Student: The target is a DUF1450 domain-containing protein from Peptostreptococcaceae: MINLVRACPYCSNVDMDKLEEVVGKEKVQRGCIGQCRAYKKEAVVKVDGLLTIKQSQEELFEELSK

The starting design is an 83-residue minibinder: SISEAAAVVAQFPKEAQKEAAKAYKEAKASGSAEDGIDRFLDTLAELTGGKLPKAIQKLSKLLHSLLKENEKALDEFMDELAS

Modelled complex:
């Protein structure tokens, strides 16, 4: 059960509105995830404090919907 | 476990391991051990062009687990990598 997803609007390469739709607005925190140098197109977020890295936001959303 | 973390870190070039461990120590000194882990992982990823994302994800889990269990062991692990 996912309790919190932290994502940066600029670095995470995810649509914040869609992320909120997938996991619930109350479970999304906007903020720095400390990973801003290596990932150009990859979707990168913290799920309950741990990095999740997917090749795209669509792949990430699919993973989070499970 | 420390053994698992060492095995995953070994997938990265030795110089990348050393620089990432130094970044951990600097970030922890100016912030927290959580900041240290962030800098460690960011540095490893940057120096390898983001080409080992599964290893980074596994390290995120292993290092946070180690921090929760025994922060001193995490610091010693980083000292060894930086040496």
């Amino acid at each position: 059960m996912i309790n919190l997803v932290r994502a940066c609007p600029y670095c995470s390469n995810v649509d914040m509105d869609k992320l909120e739709e997938v996991v619930g607005k109350e479970k999304v925190q906007r903020g720095c995830i400390g990973q801003c140098r290596a990932y150009k197109k990859e979707a990168v977020v913290k799920v309950d404090g741990l990095l999740t890295i997917k090749q795209s936001q669509e792949e990430l959303f699919e993973e989070l919907s499970k | 476990s420390i053994s698992e973390a060492a095995a995953v870190v070994a997938q990265f070039p030795k110089e990348a391991q050393k620089e990432a461990a130094k970044a951990y120590k600097e970030a922890k000194a100016s912030g927290s051990a959580e900041d240290g882990i962030d800098r460690f992982l960011d540095t490893l990823a940057e120096l390898t062009g983001g080409k080992l994302p599964k290893a980074i994800q596994k390290l995120s889990k292993l290092l946070h687990s180690l921090l929760k269990e025994n922060e001193k062991a995490l610091d010693e692990f980083m000292d060894e990598l930086a040496s």

Where do they meet?

Tutor: Binder helix 3 lies against the target's loop from G34 to Y39 and reaches its K46, while helix 4 follows the target strand from L50 to I53. All structures and binding outcomes here are computer predictions, not measurements. Each variant is built on, and compared with, the best design so far, called the template.

Student: Mutating the binder's E to A at position 46 would impair recognition of the target. True?

Tutor: Not true; predicted recognition stays about steady. Alanine touches target R37, as the glutamate does. Binder D42 loses its salt bridge to R37 and T43 its hydrogen bond, so these links seem dispensable. The template is unchanged.

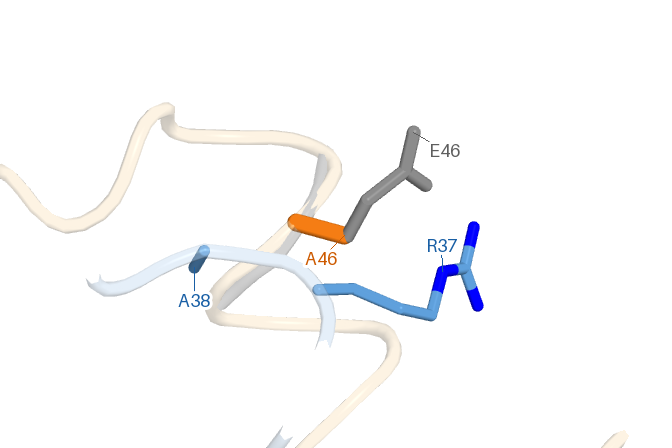
E to A at position 46 beside target R37 and A38, with the old side chain gray, the new one orange and target residues blue. Throughout, dashed lines are the polar contacts of just the one model drawn; a bond that most other predictions lack is treated as absent in the text.

Student: Tell me if D to N at position 38 compromises binding.

Tutor: Yes, predicted binding is severely compromised. D38, on helix 3, forms a salt bridge with target K46 and a backbone hydrogen bond to Q35. Asparagine has nearly the same shape but no charge, and yields no reliable complex, suggesting that the charge matters.

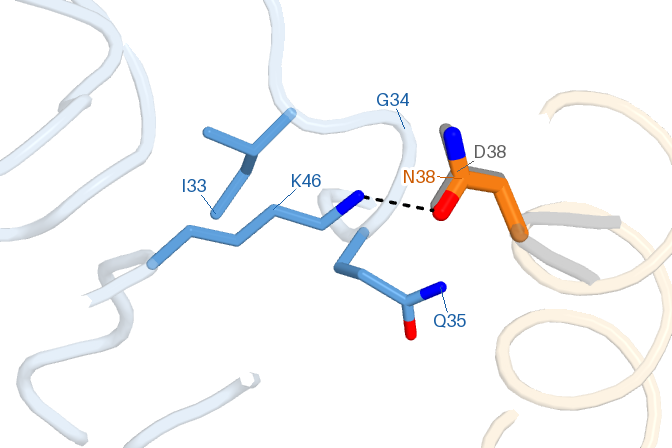
D to N at position 38, with target G34, Q35 and K46.

Student: Does D to L at position 38 make the binder stick better?

Tutor: No, it makes predicted binding far worse, and the binder's placement becomes uncertain. Leucine is branched like aspartate but offers target K46 no charge to pair with.

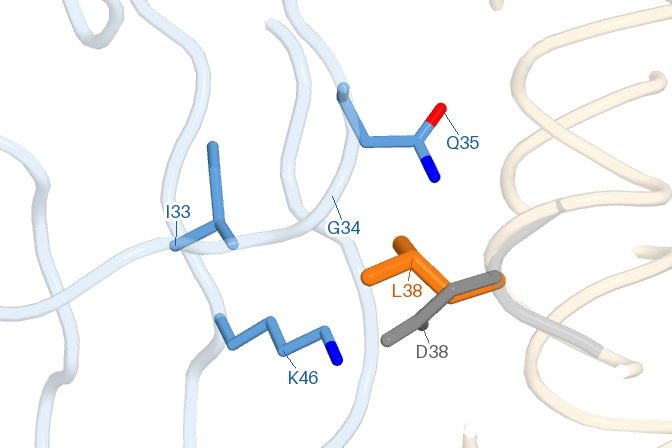
D to L at position 38, overlaid on the template's pose near target Q35 and K46.

Student: A to I at position 5 with S to D at position 60 would impair recognition. True?

Tutor: Not true; recognition is expected to improve, and this becomes the template. Position 5, on helix 1, has no consistent target contact either way. On helix 4, D60 keeps serine's contact with target L51, including the backbone hydrogen bond, and adds L50, while binder K61 loses its hold on L50. Aspartate may suit the strand's edge, but neither mutation is tested alone.

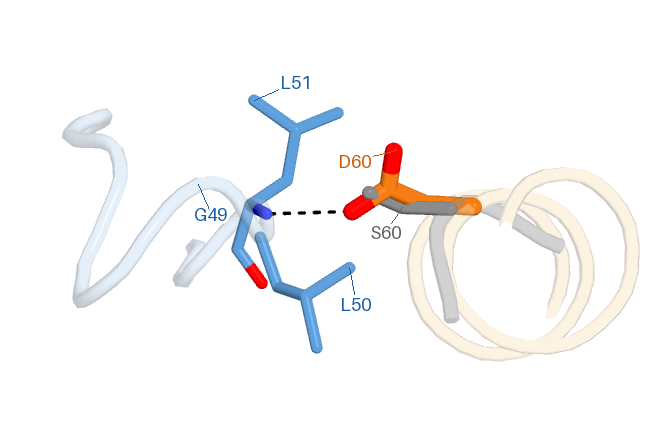
S to D at position 60, with target G49, L50 and L51.

Student: Tell me if D to Q at position 42 compromises binding.

Tutor: It doesn't; it strengthens predicted binding, so Q42 joins the template. This helix 3 residue still rests against target G34 and Q35 and hydrogen-bonds to the C36 backbone. Its links to R37, salt bridge included, disappear, as do those from binder T43 and E46. A neutral amide may suit the loop's backbone better, though the lost contacts don't explain the gain.

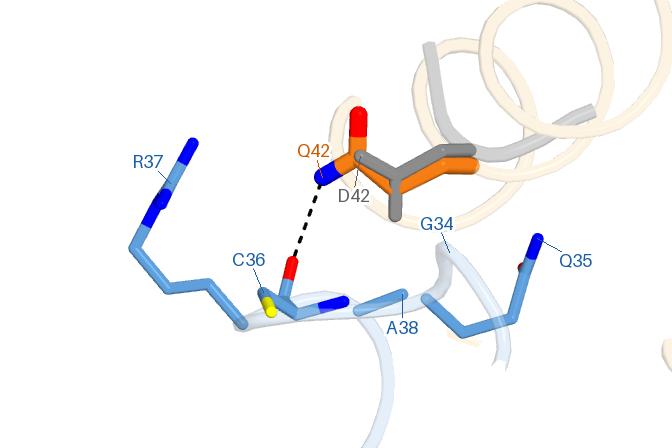
D to Q at position 42, beside the target loop from G34 to A38.

Student: Does D to Q at position 38 with D to Y at position 60 give a better binder?

Tutor: No, predicted binding is far worse, with no dependable docking. Q38 gives up the charge facing target K46, and Y60 puts a large ring where aspartate meets the L51 backbone. Either could be responsible.

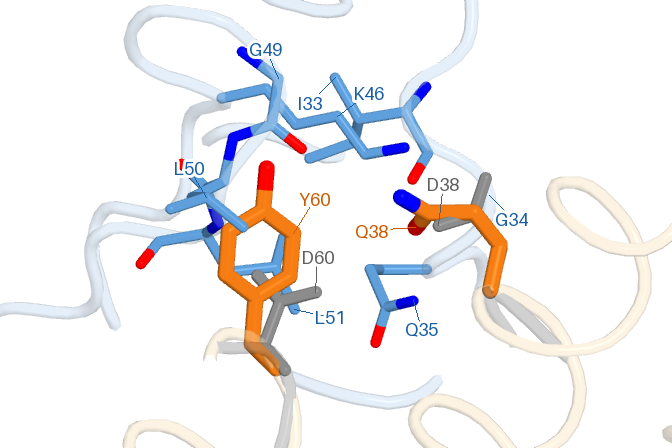
D to Q at position 38 and D to Y at position 60, overlaid on the template's pose near target Q35, K46 and L51.

Student: L to N at position 41 with H to T at position 64 would impair recognition. True?

Tutor: True, modelled recognition is impaired. On helix 3, L41 only grazes target Q35 and L51, whereas N41 rests on L51. On helix 4, T64 touches target L50, as histidine does. Binder D38 gains contact with target G34 as Q42 loses it, and E46 reaches target A38. These shifts don't clearly explain the decline.

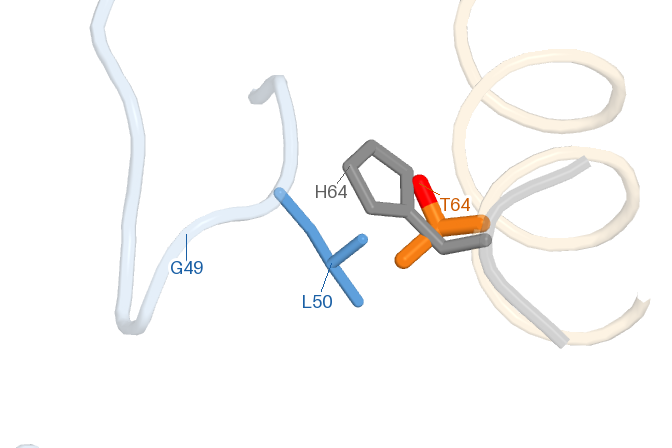
H to T at position 64, with target G49 and L50.

Student: Tell me if D to Y at position 38 compromises binding.

Tutor: Yes, drastically, according to the prediction, which finds no convincing complex. Tyrosine's hydroxyl can form hydrogen bonds, but it cannot replace the salt bridge to target K46.

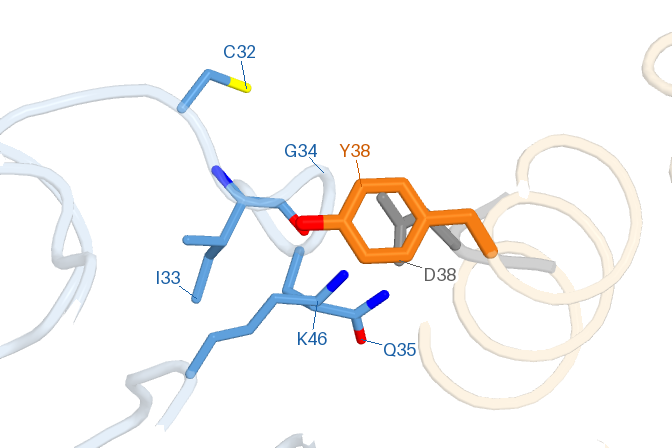
D to Y at position 38, with target I33, G34, Q35 and K46.

Student: Does the binder stick better with Q to F at position 42 and A to G at position 45?

Tutor: No, computed binding is much worse. F42 touches target Q35 and A38 but loses G34 and the hydrogen bond to C36. A45 rests against target Y39, while glycine merely brushes it and A38. Glycine also tends to destabilize helices, so both mutations may contribute.

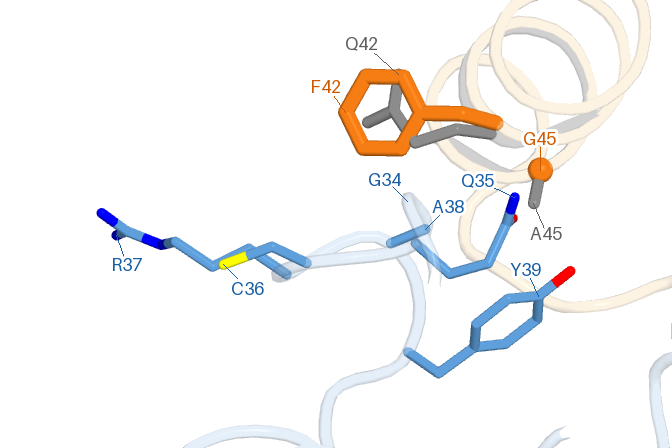
Q to F at position 42 and A to G at position 45, along target G34 to Y39.

Student: Q to F at position 57 would impair recognition. True?

Tutor: True, predicted recognition is badly impaired. Q57, on helix 4, lies against target T52 and I53 and hydrogen-bonds to the I53 backbone. Phenylalanine's side chain cannot make that bond, which may be why no reliable arrangement emerges.

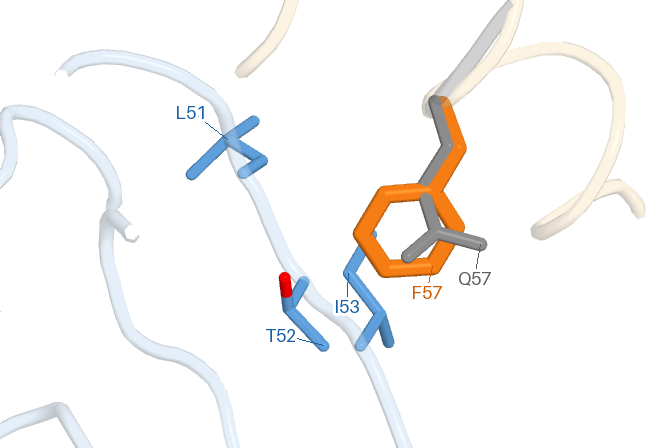
Q to F at position 57, overlaid on the template's pose beside target L51, T52 and I53.

Student: Tell me if L to H at position 41 with P to F at position 53 compromises binding.

Tutor: No, predicted binding is essentially intact, and the template stands. H41 settles against target L51. Binder P53, on helix 4, touches only target I53, whereas phenylalanine also reaches E42, K54 and Q55. Binder A45 gains target A38, but Q42 loses G34 and Q57 loses its packing against I53. Gains and losses may cancel.

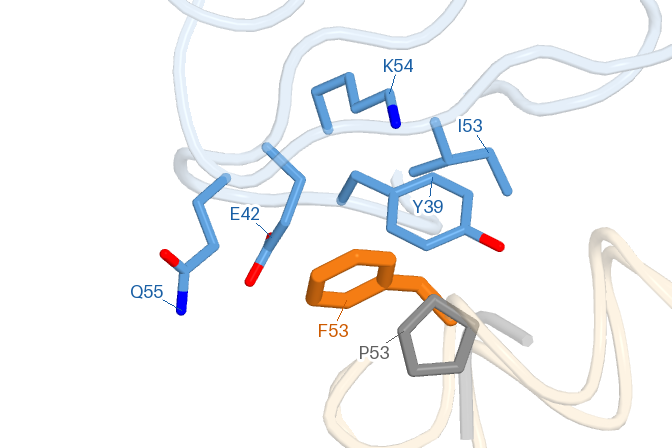
P to F at position 53, with target E42, I53, K54 and Q55.

Student: Does A to R at position 45 with Q to L at position 57 improve binding?

Tutor: No, binding is expected to be far worse, and the docking is unreliable. Arginine may crowd target Y39 where alanine fits, and leucine lacks the amide that bonds to the I53 backbone. Their effects can't be separated.

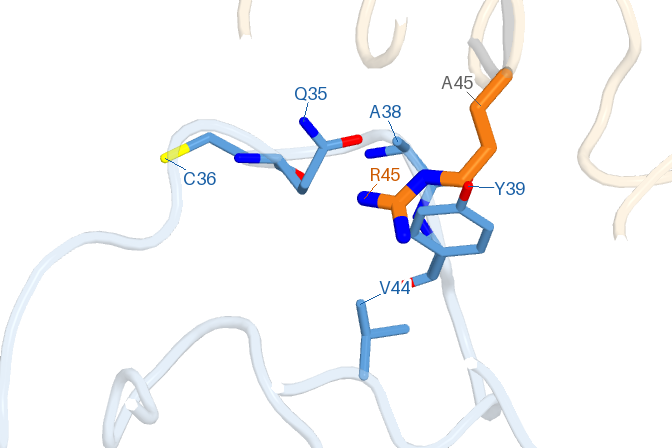
A to R at position 45, overlaid on the template's pose near target A38 and Y39.

Student: Q to Y at position 57 would impair recognition. True?

Tutor: True, modelled recognition falls sharply, with no well-defined complex. Tyrosine has a polar tip, but its rigid ring probably cannot place it where glutamine meets the target's I53 backbone.

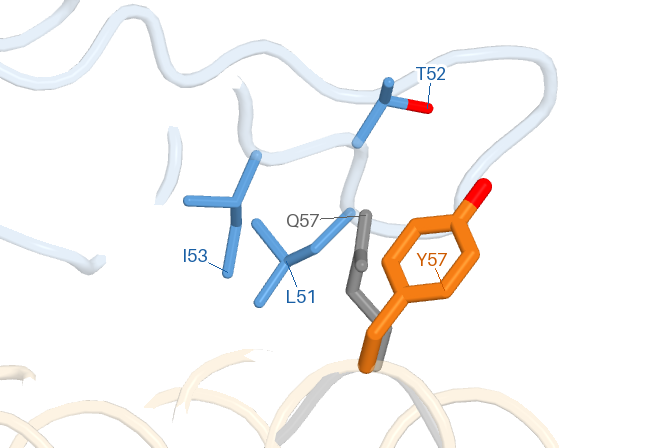
Q to Y at position 57, overlaid on the template's pose beside target T52 and I53.

Student: Tell me if E to H at position 34 with D to F at position 60 compromises binding.

Tutor: Yes, predicted binding is heavily compromised. Binder E34, on helix 3, only skims target G49, and histidine makes no lasting contact. F60 spreads across target K46, G49, L50 and L51 but loses the hydrogen bond to L51. Binder Q42 also loses G34, and H64 loses L50. Broader contact apparently fails to compensate, though H34 may share the blame.

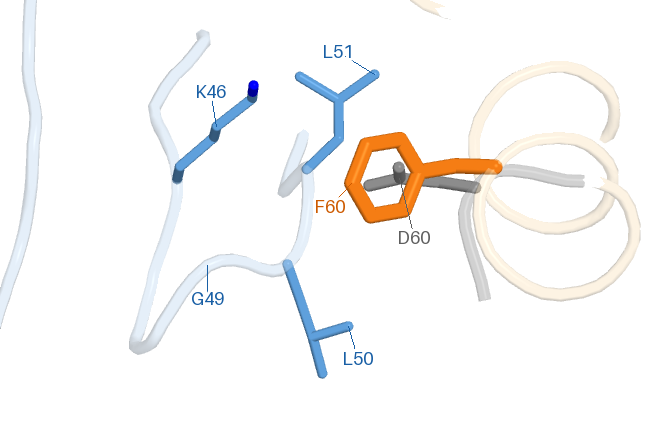
D to F at position 60, with target K46, G49, L50 and L51.

Student: Does D to P at position 38 with E to N at position 46 make the binder stick better?

Tutor: No, it makes computed binding far worse, leaving no trustworthy placement. Both mutations remove salt bridges: D38's with target K46, and one that E46 makes with R37 in this model of the template. Proline may also distort helix 3. The earlier variants suggest that losing D38 would be enough.

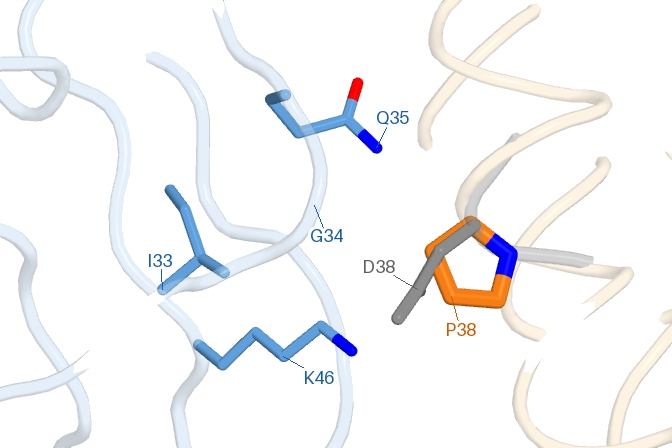
D to P at position 38, overlaid on the template's pose near target Q35 and K46.

Student: E to Y at position 34 with E to I at position 46 would impair recognition. True?

Tutor: Not true; predicted recognition improves, making this the template. Y34 gives up the faint touch on target G49 and has no stable contact. I46 trades the R37 salt bridge for packing against target R37 and A38, while binder Q42 loses G34. Isoleucine plausibly suits arginine's hydrocarbon stem and alanine's methyl group, but the credit belongs to the pair.

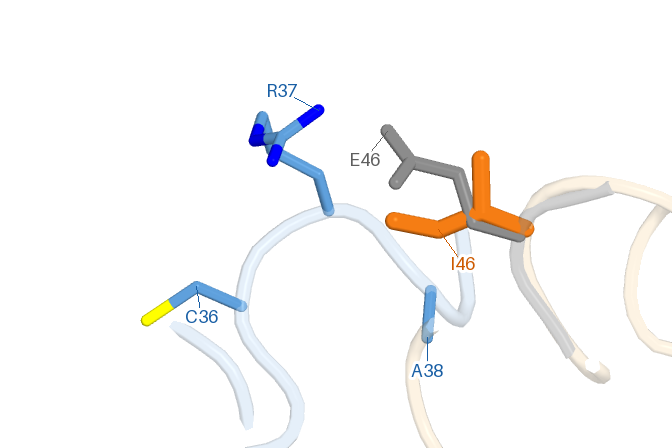
E to I at position 46, with target C36, R37 and A38.

Student: Tell me if Q to N at position 57 compromises binding.

Tutor: Yes, predicted binding drops steeply. Asparagine keeps the amide but is one carbon shorter. It only grazes target L51, T52 and I53 and loses the backbone hydrogen bond, so reach appears to matter as well as chemistry.

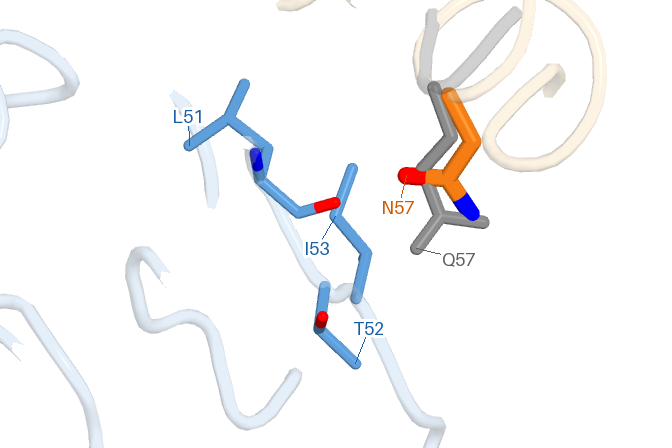
Q to N at position 57, with target L51, T52 and I53.

Student: Does D to R at position 60 with K to M at position 61 improve binding?

Tutor: No, modelled binding is much worse, with no credible docking. K61 has little contact with target L50, so methionine has little to disrupt. Arginine, long and positive where D60 meets the L51 backbone, is the likelier cause, though it isn't tested alone.

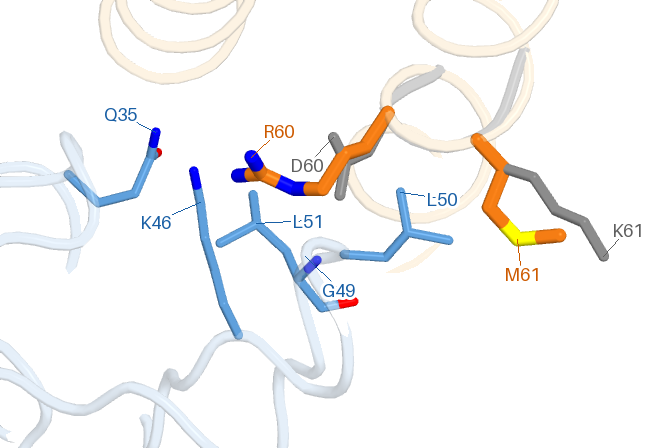
D to R at position 60 and K to M at position 61, overlaid on the template's pose near target K46, L50 and L51.

Student: Which design comes out best overall?

Tutor: The one carrying I5, Y34, Q42, I46 and D60, which has a confidently modelled interface and is predicted to bind far better than the start: SISEIAAVVAQFPKEAQKEAAKAYKEAKASGSAYDGIDRFLQTLAILTGGKLPKAIQKLDKLLHSLLKENEKALDEFMDELAS

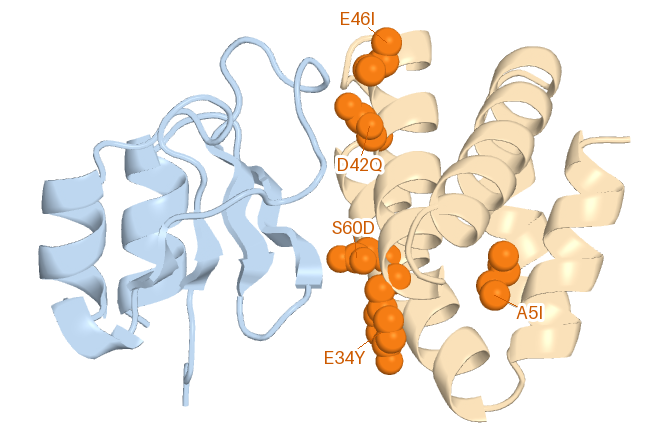
The final complex, with the target pale blue, the binder pale orange and side chains that differ from the start as orange spheres.

Student: What does this target want from a binder?

Tutor: The predictions favor well-placed polar side chains. On helix 3, that means aspartate at 38 for target K46, and glutamine at 42 for the C36 backbone. On helix 4, it means glutamine at 57 to reach the I53 backbone, and a small hydrogen-bonding residue such as aspartate at 60 for the L51 backbone.

Around these, with less direct evidence, they favor close packing: binder A45 on target Y39, I46 on R37 and A38, P53 and I56 on I53, and H64 on L50. Salt bridges to R37 appear optional.

They argue against removing the charge at 38, or shortening 57 or making it aromatic. Bulky residues at 42 and 60, and glycine or arginine at 45, also look unfavorable, although those appear only in paired mutations.